Interviewer: The target is a nucleotidyltransferase domain-containing protein from Cetobacterium: MLTREELLKSLKDNKEKLEMLGAFKIGIFGSYAKGTATEDSDIDILLELNPEGDIYGNYCNVKYFLEELYNKKVDLLTTSHFRRNYKTELAKKHNEIIQKKIMASVIYI

The starting binder is a 125-residue nanobody: QVQLQESGGGLVQPGGSLRLSCAASGLTIELYTMGWFRQAPGKEREFVAMIRGPLGRTDYADSVKGRFTISRDNGKNTVYLQMDSLKPEDTAVYYCAASRYFYRGGLPPGNVDSWGQGTQVTVSS

The predicted pose of the binder on its target:
Amino acid sequence: MLTREELLKSLKDNKEKLEMLGAFKIGIFGSYAKGTATEDSDIDILLELNPEGDIYGNYCNVKYFLEELYNKKVDLLTTSHFRRNYKTELAKKHNEIIQKKIMASVIYI
Amino acid sequence: QVQLQESGGGLVQPGGSLRLSCAASGLTIELYTMGWFRQAPGKEREFVAMIRGPLGRTDYADSVKGRFTISRDNGKNTVYLQMDSLKPEDTAVYYCAASRYFYRGGLPPGNVDSWGQGTQVTVSS
């Protein structure tokens, strides 16, 4: 049973490996960050990737590394998601609401 | 430029052992999926073993589980295949392989980015 404190400590302990895989900044959000996670909860990670090199490959490898490390599904959201150009006011507002919810709970390591 | 150089092949009796080495340059093996494939005469190249990522997790073909061990020395940027309890059916050219992405259960040959030149392993009495 993985707790918020165990998850944060583990991410810190693996920070150097994550940086080797291209991670620039890492945080948790969602149920683990709020302390409401259950055994069935996915791990929600906010990730800032090094813009140099193979961003897609690095995204895939970081997701895979974390899923292997925790034996749980990891939902990996990149910060570039918040910078998308949305074509409608409704889509733009929806993105802003989502970004606010995530940033309200995020805990960086 | 990526280069993979295999060594350590040879002739060995059934039940014997060999250790293959793959020295890599132009990539950091810890950040890749590194693997071994083999090709017997008249057959398609088949997956043998792989080691991937900073955690060094491994996977093996069913035919070699319990007999072969993949390992690496990140400081020498070298991957190894320890082959024990060798059988005549293990006779093949063994190839070192590298892929940019991580995989589970095996490395599809179409996803290999770089191959070595191969080293012959012959198991014969």
């Amino acid at each position: 049973m993985l707790t918020r404190e165990e998850l944060l400590k583990s991410l810190k302990d693996n920070k150097e490996k994550l940086e080797m895989l291209g991670a620039f900044k890492i945080g948790i959000f969602g149920s683990y960050a709020k302390g409401t996670a259950t055994e069935d909860s996915d791990i929600d990670i906010l990730l800032e990737l090094n813009p140099e090199g193979d961003i897609y490959g690095n995204y895939c490898n970081v997701k895979y590394f974390l899923e292997e490390l925790y034996n749980k599904k990891v939902d990996l959201l990149t910060t570039s998601h918040f910078r998308r150009n949305y074509k409608t006011e409704l889509a733009k507002k929806h993105n802003e609401i989502i970004q606010k919810k995530i940033m309200a709970s995020v805990i960086y390591i | 430029q990526v280069q993979l150089q295999e060594s350590g092949g040879g002739l060995v009796q059934p039940g014997g052992s060999l250790r293959l080495s793959c020295a890599a340059s132009g990539l950091t093996i810890e950040l890749y999926t590194m693997g071994w494939f083999r090709q017997a005469p008249g057959k398609e190249r088949e997956f043998v073993a792989m080691i991937r990522g900073p955690l060094g997790r491994t996977d093996y073909a069913d035919s070699v589980k319990g007999r072969f061990t993949i390992s690496r020395d990140n400081g020498k940027n070298t991957v190894y295949l320890q082959m024990d309890s060798l059988k005549p059916e293990d006779t093949a050219v063994y190839y070192c392989a590298a892929s940019r992405y991580f995989y589970r259960g095996g490395l599809p040959p179409g996803n290999v980015d770089s191959w070595g030149q191969g080293t012959q392993v012959t198991v014969s009495s």

Where do they meet?

Designer: On a mostly helical target surface, where hydrophobic Met20, Leu21, Tyr64 and Phe65 sit among polar Lys17, Asp54, Asn58, Asn61 and Glu68. All three of the nanobody's binding loops, CDR1 to CDR3, reach it. Every structure and binding effect here is computed rather than measured. Numbering is sequential along each chain, not an antibody scheme.

Interviewer: With that design as the baseline, could R100L give the binder a tighter hold?

Designer: No, a far looser hold is predicted. Arg100 in CDR3 forms a salt bridge with the target's Asp54 and hydrogen bonds to its Asn58 and, through the backbone, Asn61. Leucine offers neither charge nor side-chain hydrogen bonds, and the variant has no reliable pose.

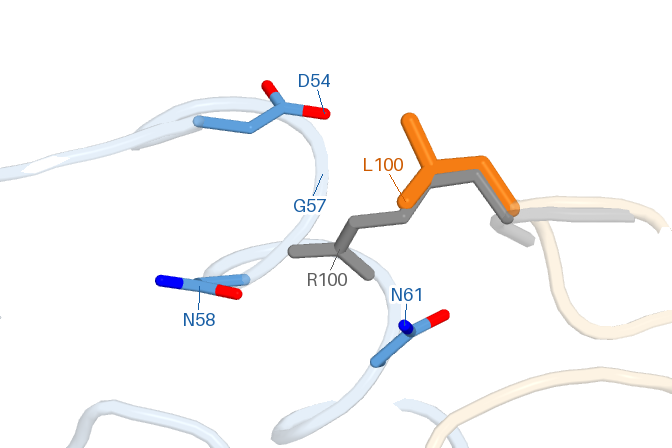
R100L laid onto the earlier pose, with the old side chain gray, the new one orange, and target Asp54, Gly57, Asn58 and Asn61 blue. These views use one predicted model apiece and draw its polar contacts as dashes; the text goes by what most predictions agree on, which may be fewer bonds.

Interviewer: Is the R100T variant predicted to be the better binder?

Designer: No, much worse, again with no dependable placement. Threonine is polar but short and uncharged, which suggests that arginine's reach and positive charge matter near the target's Asp54.

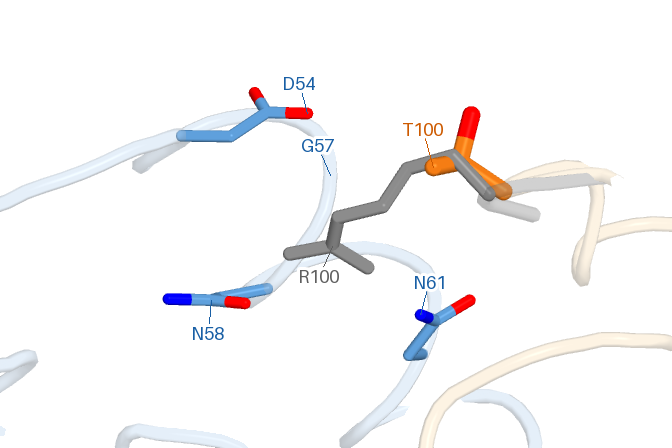
R100T laid onto the earlier pose, beside target Asp54, Gly57, Asn58 and Asn61.

Interviewer: Does F102H disrupt association with the target?

Designer: Yes, severely, in the prediction. Phe102 in CDR3 rests against the target's Leu21, Asn61 and Tyr64, and its backbone hydrogen bonds to Asn61. With histidine the pose becomes uncertain, perhaps because a polar ring suits this largely hydrophobic spot poorly.

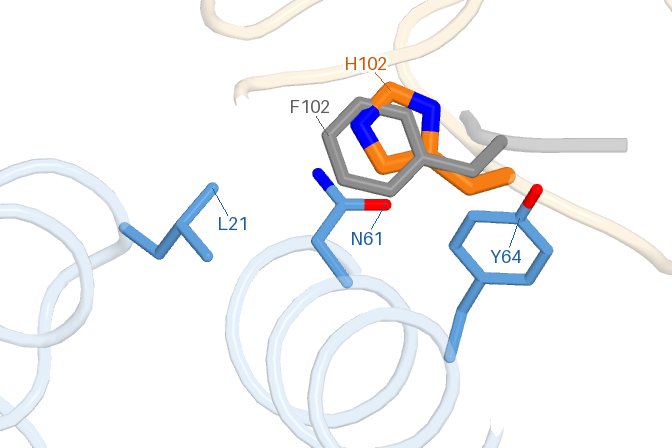
F102H beside target Leu21, Asn61 and Tyr64.

Interviewer: What does F102L do to complex formation?

Designer: It is predicted to favour it, so this becomes the baseline. Leu102 keeps the backbone bond and the packing against target Asn61 and Tyr64, though it misses Leu21. The binder shifts: in CDR1, Glu30 gains a salt bridge to the target's Lys17, and Leu31 reaches Lys17 and Phe65, while Pro54 and Leu55 in CDR2 give up some packing. A smaller hydrophobic side chain may allow a better overall seating.

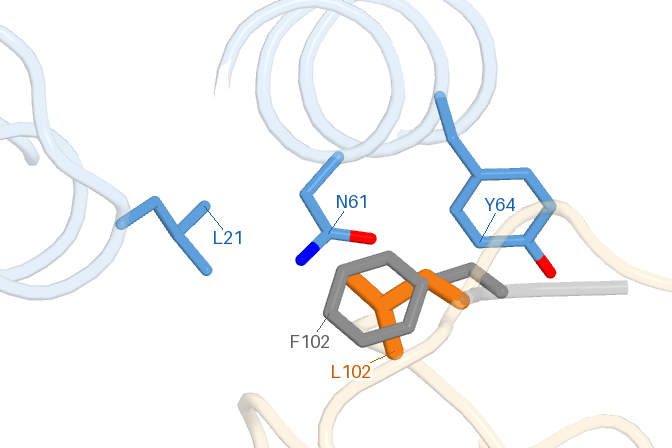
F102L beside target Leu21, Asn61 and Tyr64.

Interviewer: Does the L102W variant bind less well than this baseline?

Designer: Yes, far less well, as modelled. Tryptophan touches more of the target, adding Leu21 and Phe65, but the pose moves and CDR1 loses the contacts it has just gained. The bulky ring seems to cost more elsewhere than it earns locally.

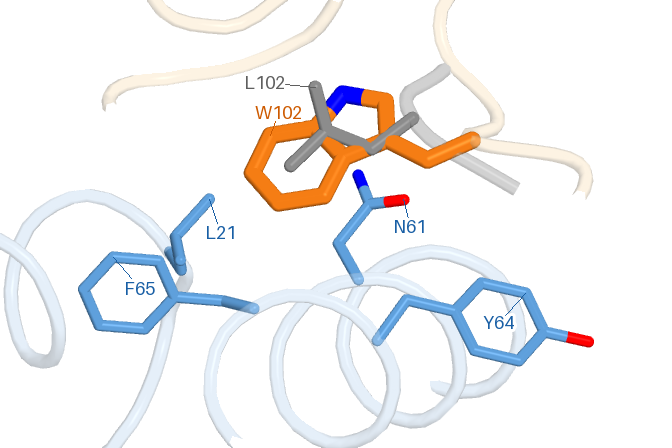
L102W among target Leu21, Asn61, Tyr64 and Phe65.

Interviewer: Could G53L tighten the hold?

Designer: No, the predicted hold is much looser. Gly53 in CDR2 only grazes the target's Tyr64. Leucine reaches target Phe65, but the binder's Leu31 loses that same partner, while its Arg52 and Tyr103 lose packing against target Tyr64 and Gly57. Crowding is a plausible cause.

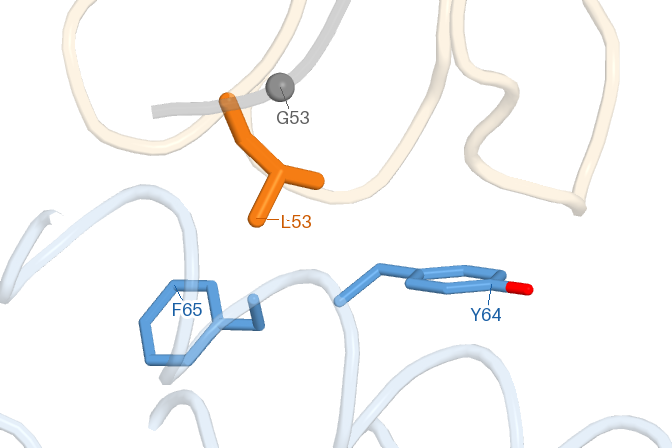
G53L beside target Tyr64 and Phe65.

Interviewer: Is L102T predicted to make a better binder?

Designer: No, a far worse one. Threonine adds a hydrogen bond to the target's Asn61 but gives up leucine's packing against Asn61 and Tyr64, and the binder's Leu31 leaves target Lys17 and Phe65. The extra bond apparently cannot replace hydrophobic contact.

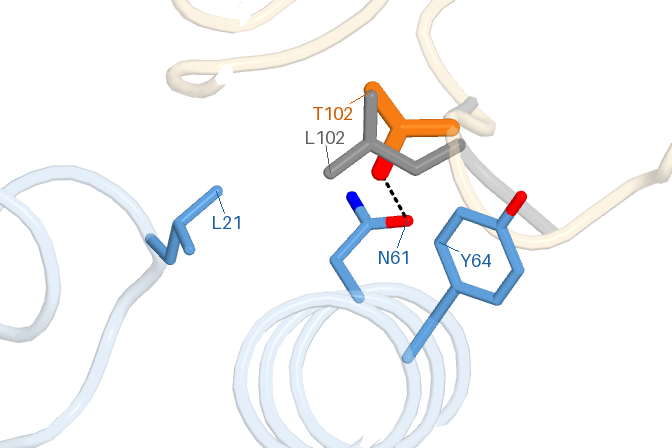
L102T beside target Leu21, Asn61 and Tyr64.

Interviewer: Does L102Y disrupt association?

Designer: Yes, association is predicted to suffer. Tyrosine keeps leucine's contacts and adds the target's Leu21. As with tryptophan, though, the binder shifts and CDR1 loses its salt bridge and packing with target Lys17, along with its Phe65 contact. Large rings here seem to impose a less favourable seating.

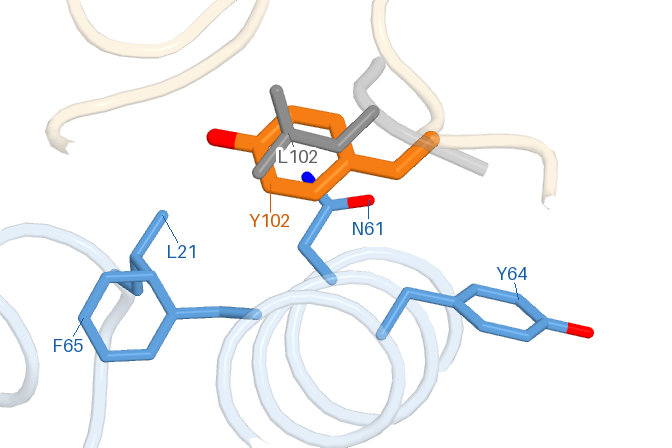
L102Y among target Leu21, Asn61, Tyr64 and Phe65.

Interviewer: What is the forecast for complex formation with L102P?

Designer: It is strongly disfavoured, and no trustworthy pose emerges. Proline has no backbone NH and restricts the loop's shape, either of which could upset the backbone bond to the target's Asn61.

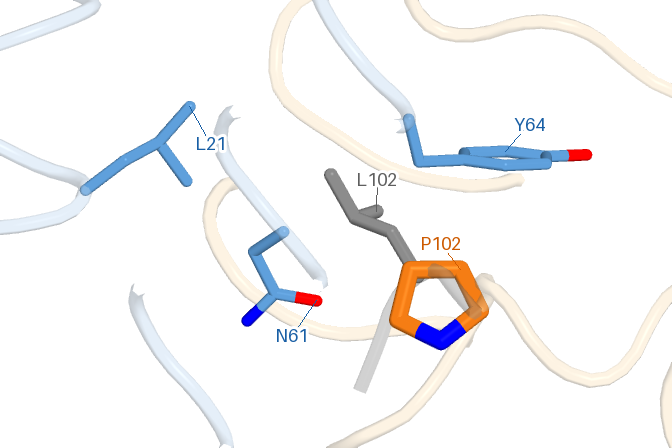
L102P beside target Leu21, Asn61 and Tyr64.

Interviewer: Does the L31V variant bind less well than the baseline?

Designer: No, it is predicted to bind better, and the edit is kept. Valine touches the same target residues as leucine: Lys17, Met20, Leu21 and Phe65. The gains lie elsewhere, with the binder's Thr28, Pro54 and Leu102 reaching target Met20, Leu69 and Phe65, respectively. The shorter side chain may let the surfaces settle closer.

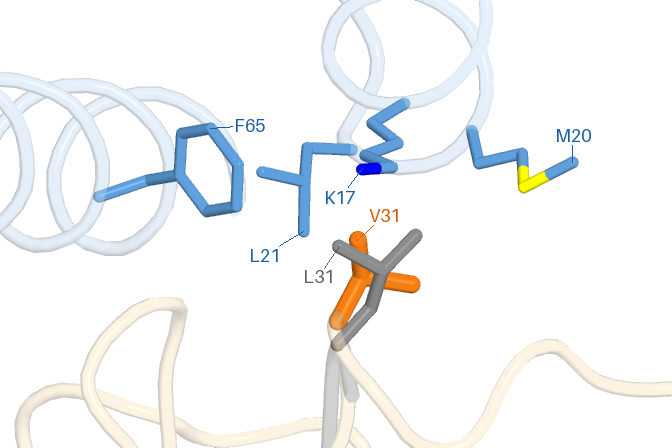
L31V among target Lys17, Met20, Leu21 and Phe65.

Interviewer: Could G53A give a tighter hold?

Designer: Yes, the computed hold is tighter, making this the baseline. Alanine, like glycine, only brushes the target's Tyr64, so direct contact doesn't explain it. However, the binder's Pro54 now meets Tyr64, its Leu102 reaches target Leu21, and its Arg100 regains the hydrogen bond to target Asn58. A methyl group may steady CDR2 without the crowding suspected for leucine.

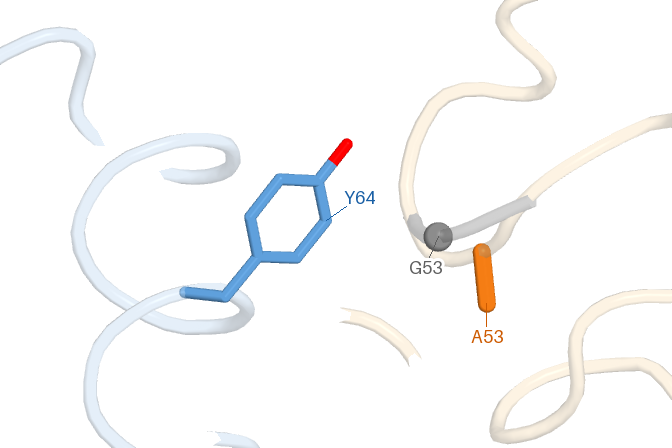
G53A beside target Tyr64.

Interviewer: On this baseline, is L102Y predicted to be the better binder?

Designer: No, far worse, a heavier penalty than before. Leu102 now nestles against target Leu21, Asn61, Tyr64 and Phe65, whereas tyrosine yields no convincing pose. The revised interface may have even less room for its ring.

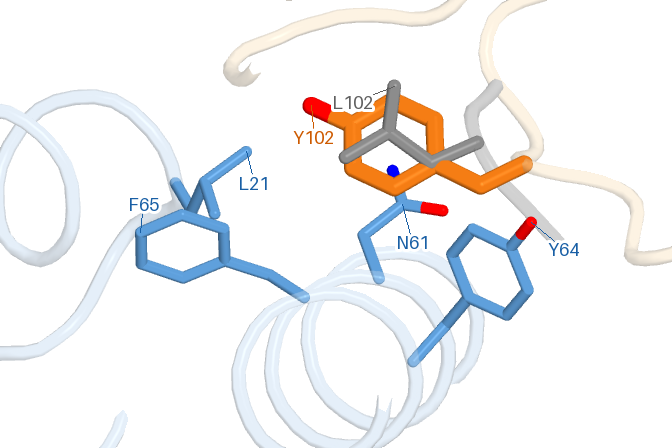
L102Y on the updated baseline, among target Leu21, Asn61, Tyr64 and Phe65.

Interviewer: Does L102V disrupt association?

Designer: Yes, the predicted disruption is large, and the binder's placement is uncertain. Valine is hydrophobic but a carbon smaller, probably too short to span the target residues that leucine touches.

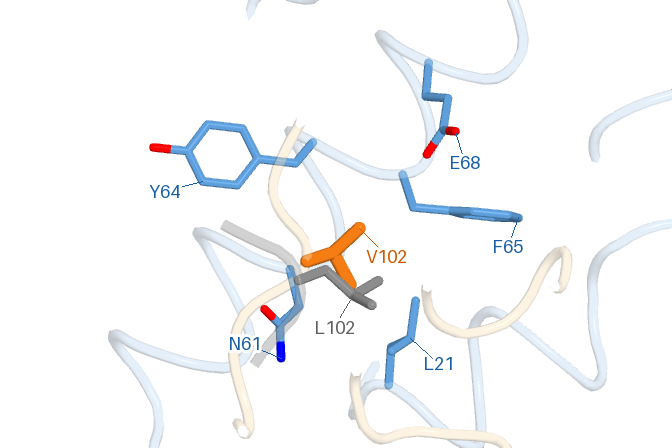
L102V near target Leu21, Asn61, Tyr64, Phe65 and Glu68.

Interviewer: How does L102I affect complex formation?

Designer: It is predicted to leave it about the same, so leucine stays. Isoleucine keeps the same packing partners and backbone bond, with a few contacts changing elsewhere. Since it branches like valine but matches leucine's size, size seems to matter more than branching.

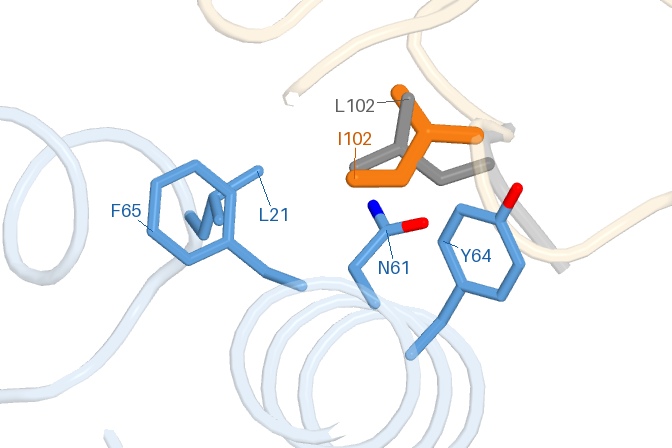
L102I among target Leu21, Asn61, Tyr64 and Phe65.

Interviewer: Does the E30D variant bind less well than the baseline?

Designer: No, about as well in the model, and Glu30 stays. Aspartate preserves both the salt bridge and the packing with the target's Lys17, whose flexible side chain can presumably meet either acid.

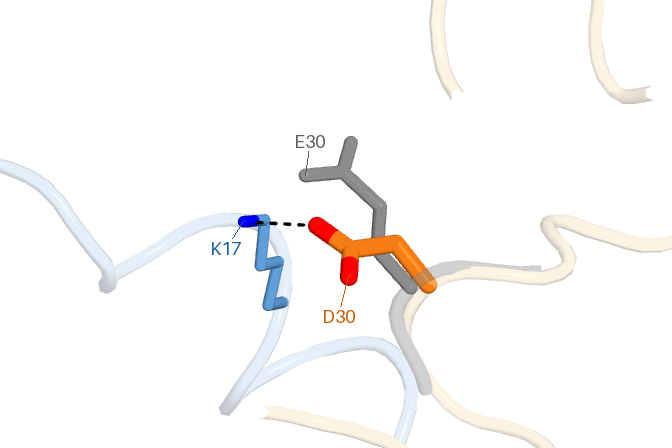
E30D beside target Lys17.

Interviewer: Could V31M tighten the hold?

Designer: No, a much looser hold is expected. In this baseline Val31 touches target Lys17 and Leu21, and methionine adds Met20 and Phe65. But the binder's Glu30, Pro54 and Leu102 lose packing against target Lys17, Tyr64 and Phe65, respectively. The longer side chain may be displacing its neighbours.

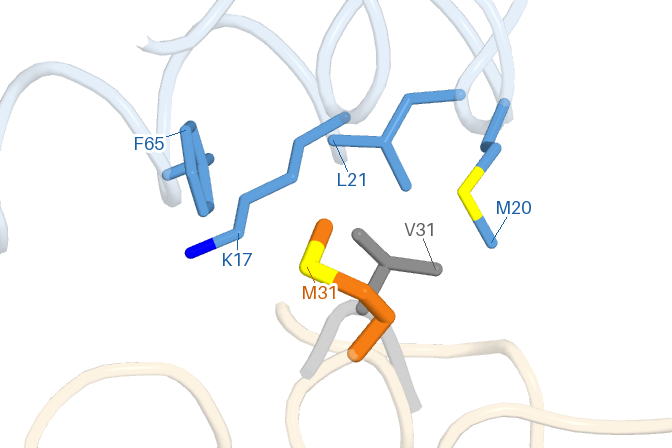
V31M among target Lys17, Met20, Leu21 and Phe65.

Interviewer: Which design comes out best overall?

Designer: L31V+G53A+F102L, predicted to bind far better than the start, with a confidently modelled interface: QVQLQESGGGLVQPGGSLRLSCAASGLTIEVYTMGWFRQAPGKEREFVAMIRAPLGRTDYADSVKGRFTISRDNGKNTVYLQMDSLKPEDTAVYYCAASRYLYRGGLPPGNVDSWGQGTQVTVSS

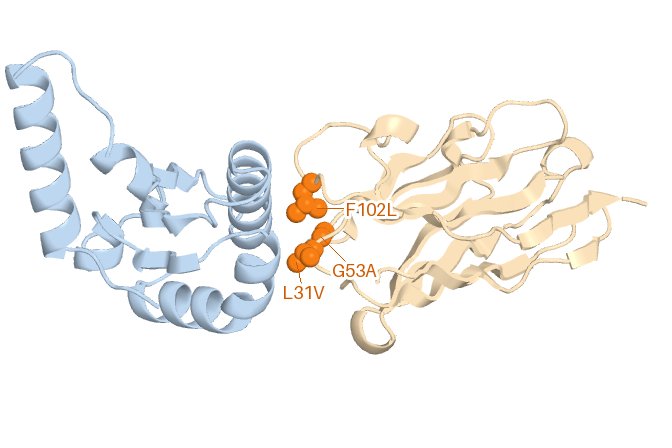
The whole final complex, with the target pale blue, the binder pale orange and the changed side chains as orange spheres.

Interviewer: What does this target want from a binder?

Designer: In CDR3, the predictions favour arginine at 100, facing target Asp54 and Asn58. At 102 they favour leucine or isoleucine, packed against target Leu21, Tyr64 and Phe65, with a backbone bond to Asn61. In CDR1 they favour compact valine at 31 and accept either acid at 30, opposite target Lys17. In CDR2 they favour alanine at 53. The binder's Arg52, Pro54, Leu55 and Arg57 cover the target's Tyr64 to Glu68 stretch, though no step tests them.

They argue against losing the arginine at 100, against long side chains at 31 or 53, and against aromatic, polar or undersized residues, or proline, at 102. A side chain that touches more of this target often fares worse when its neighbours lose their own contacts.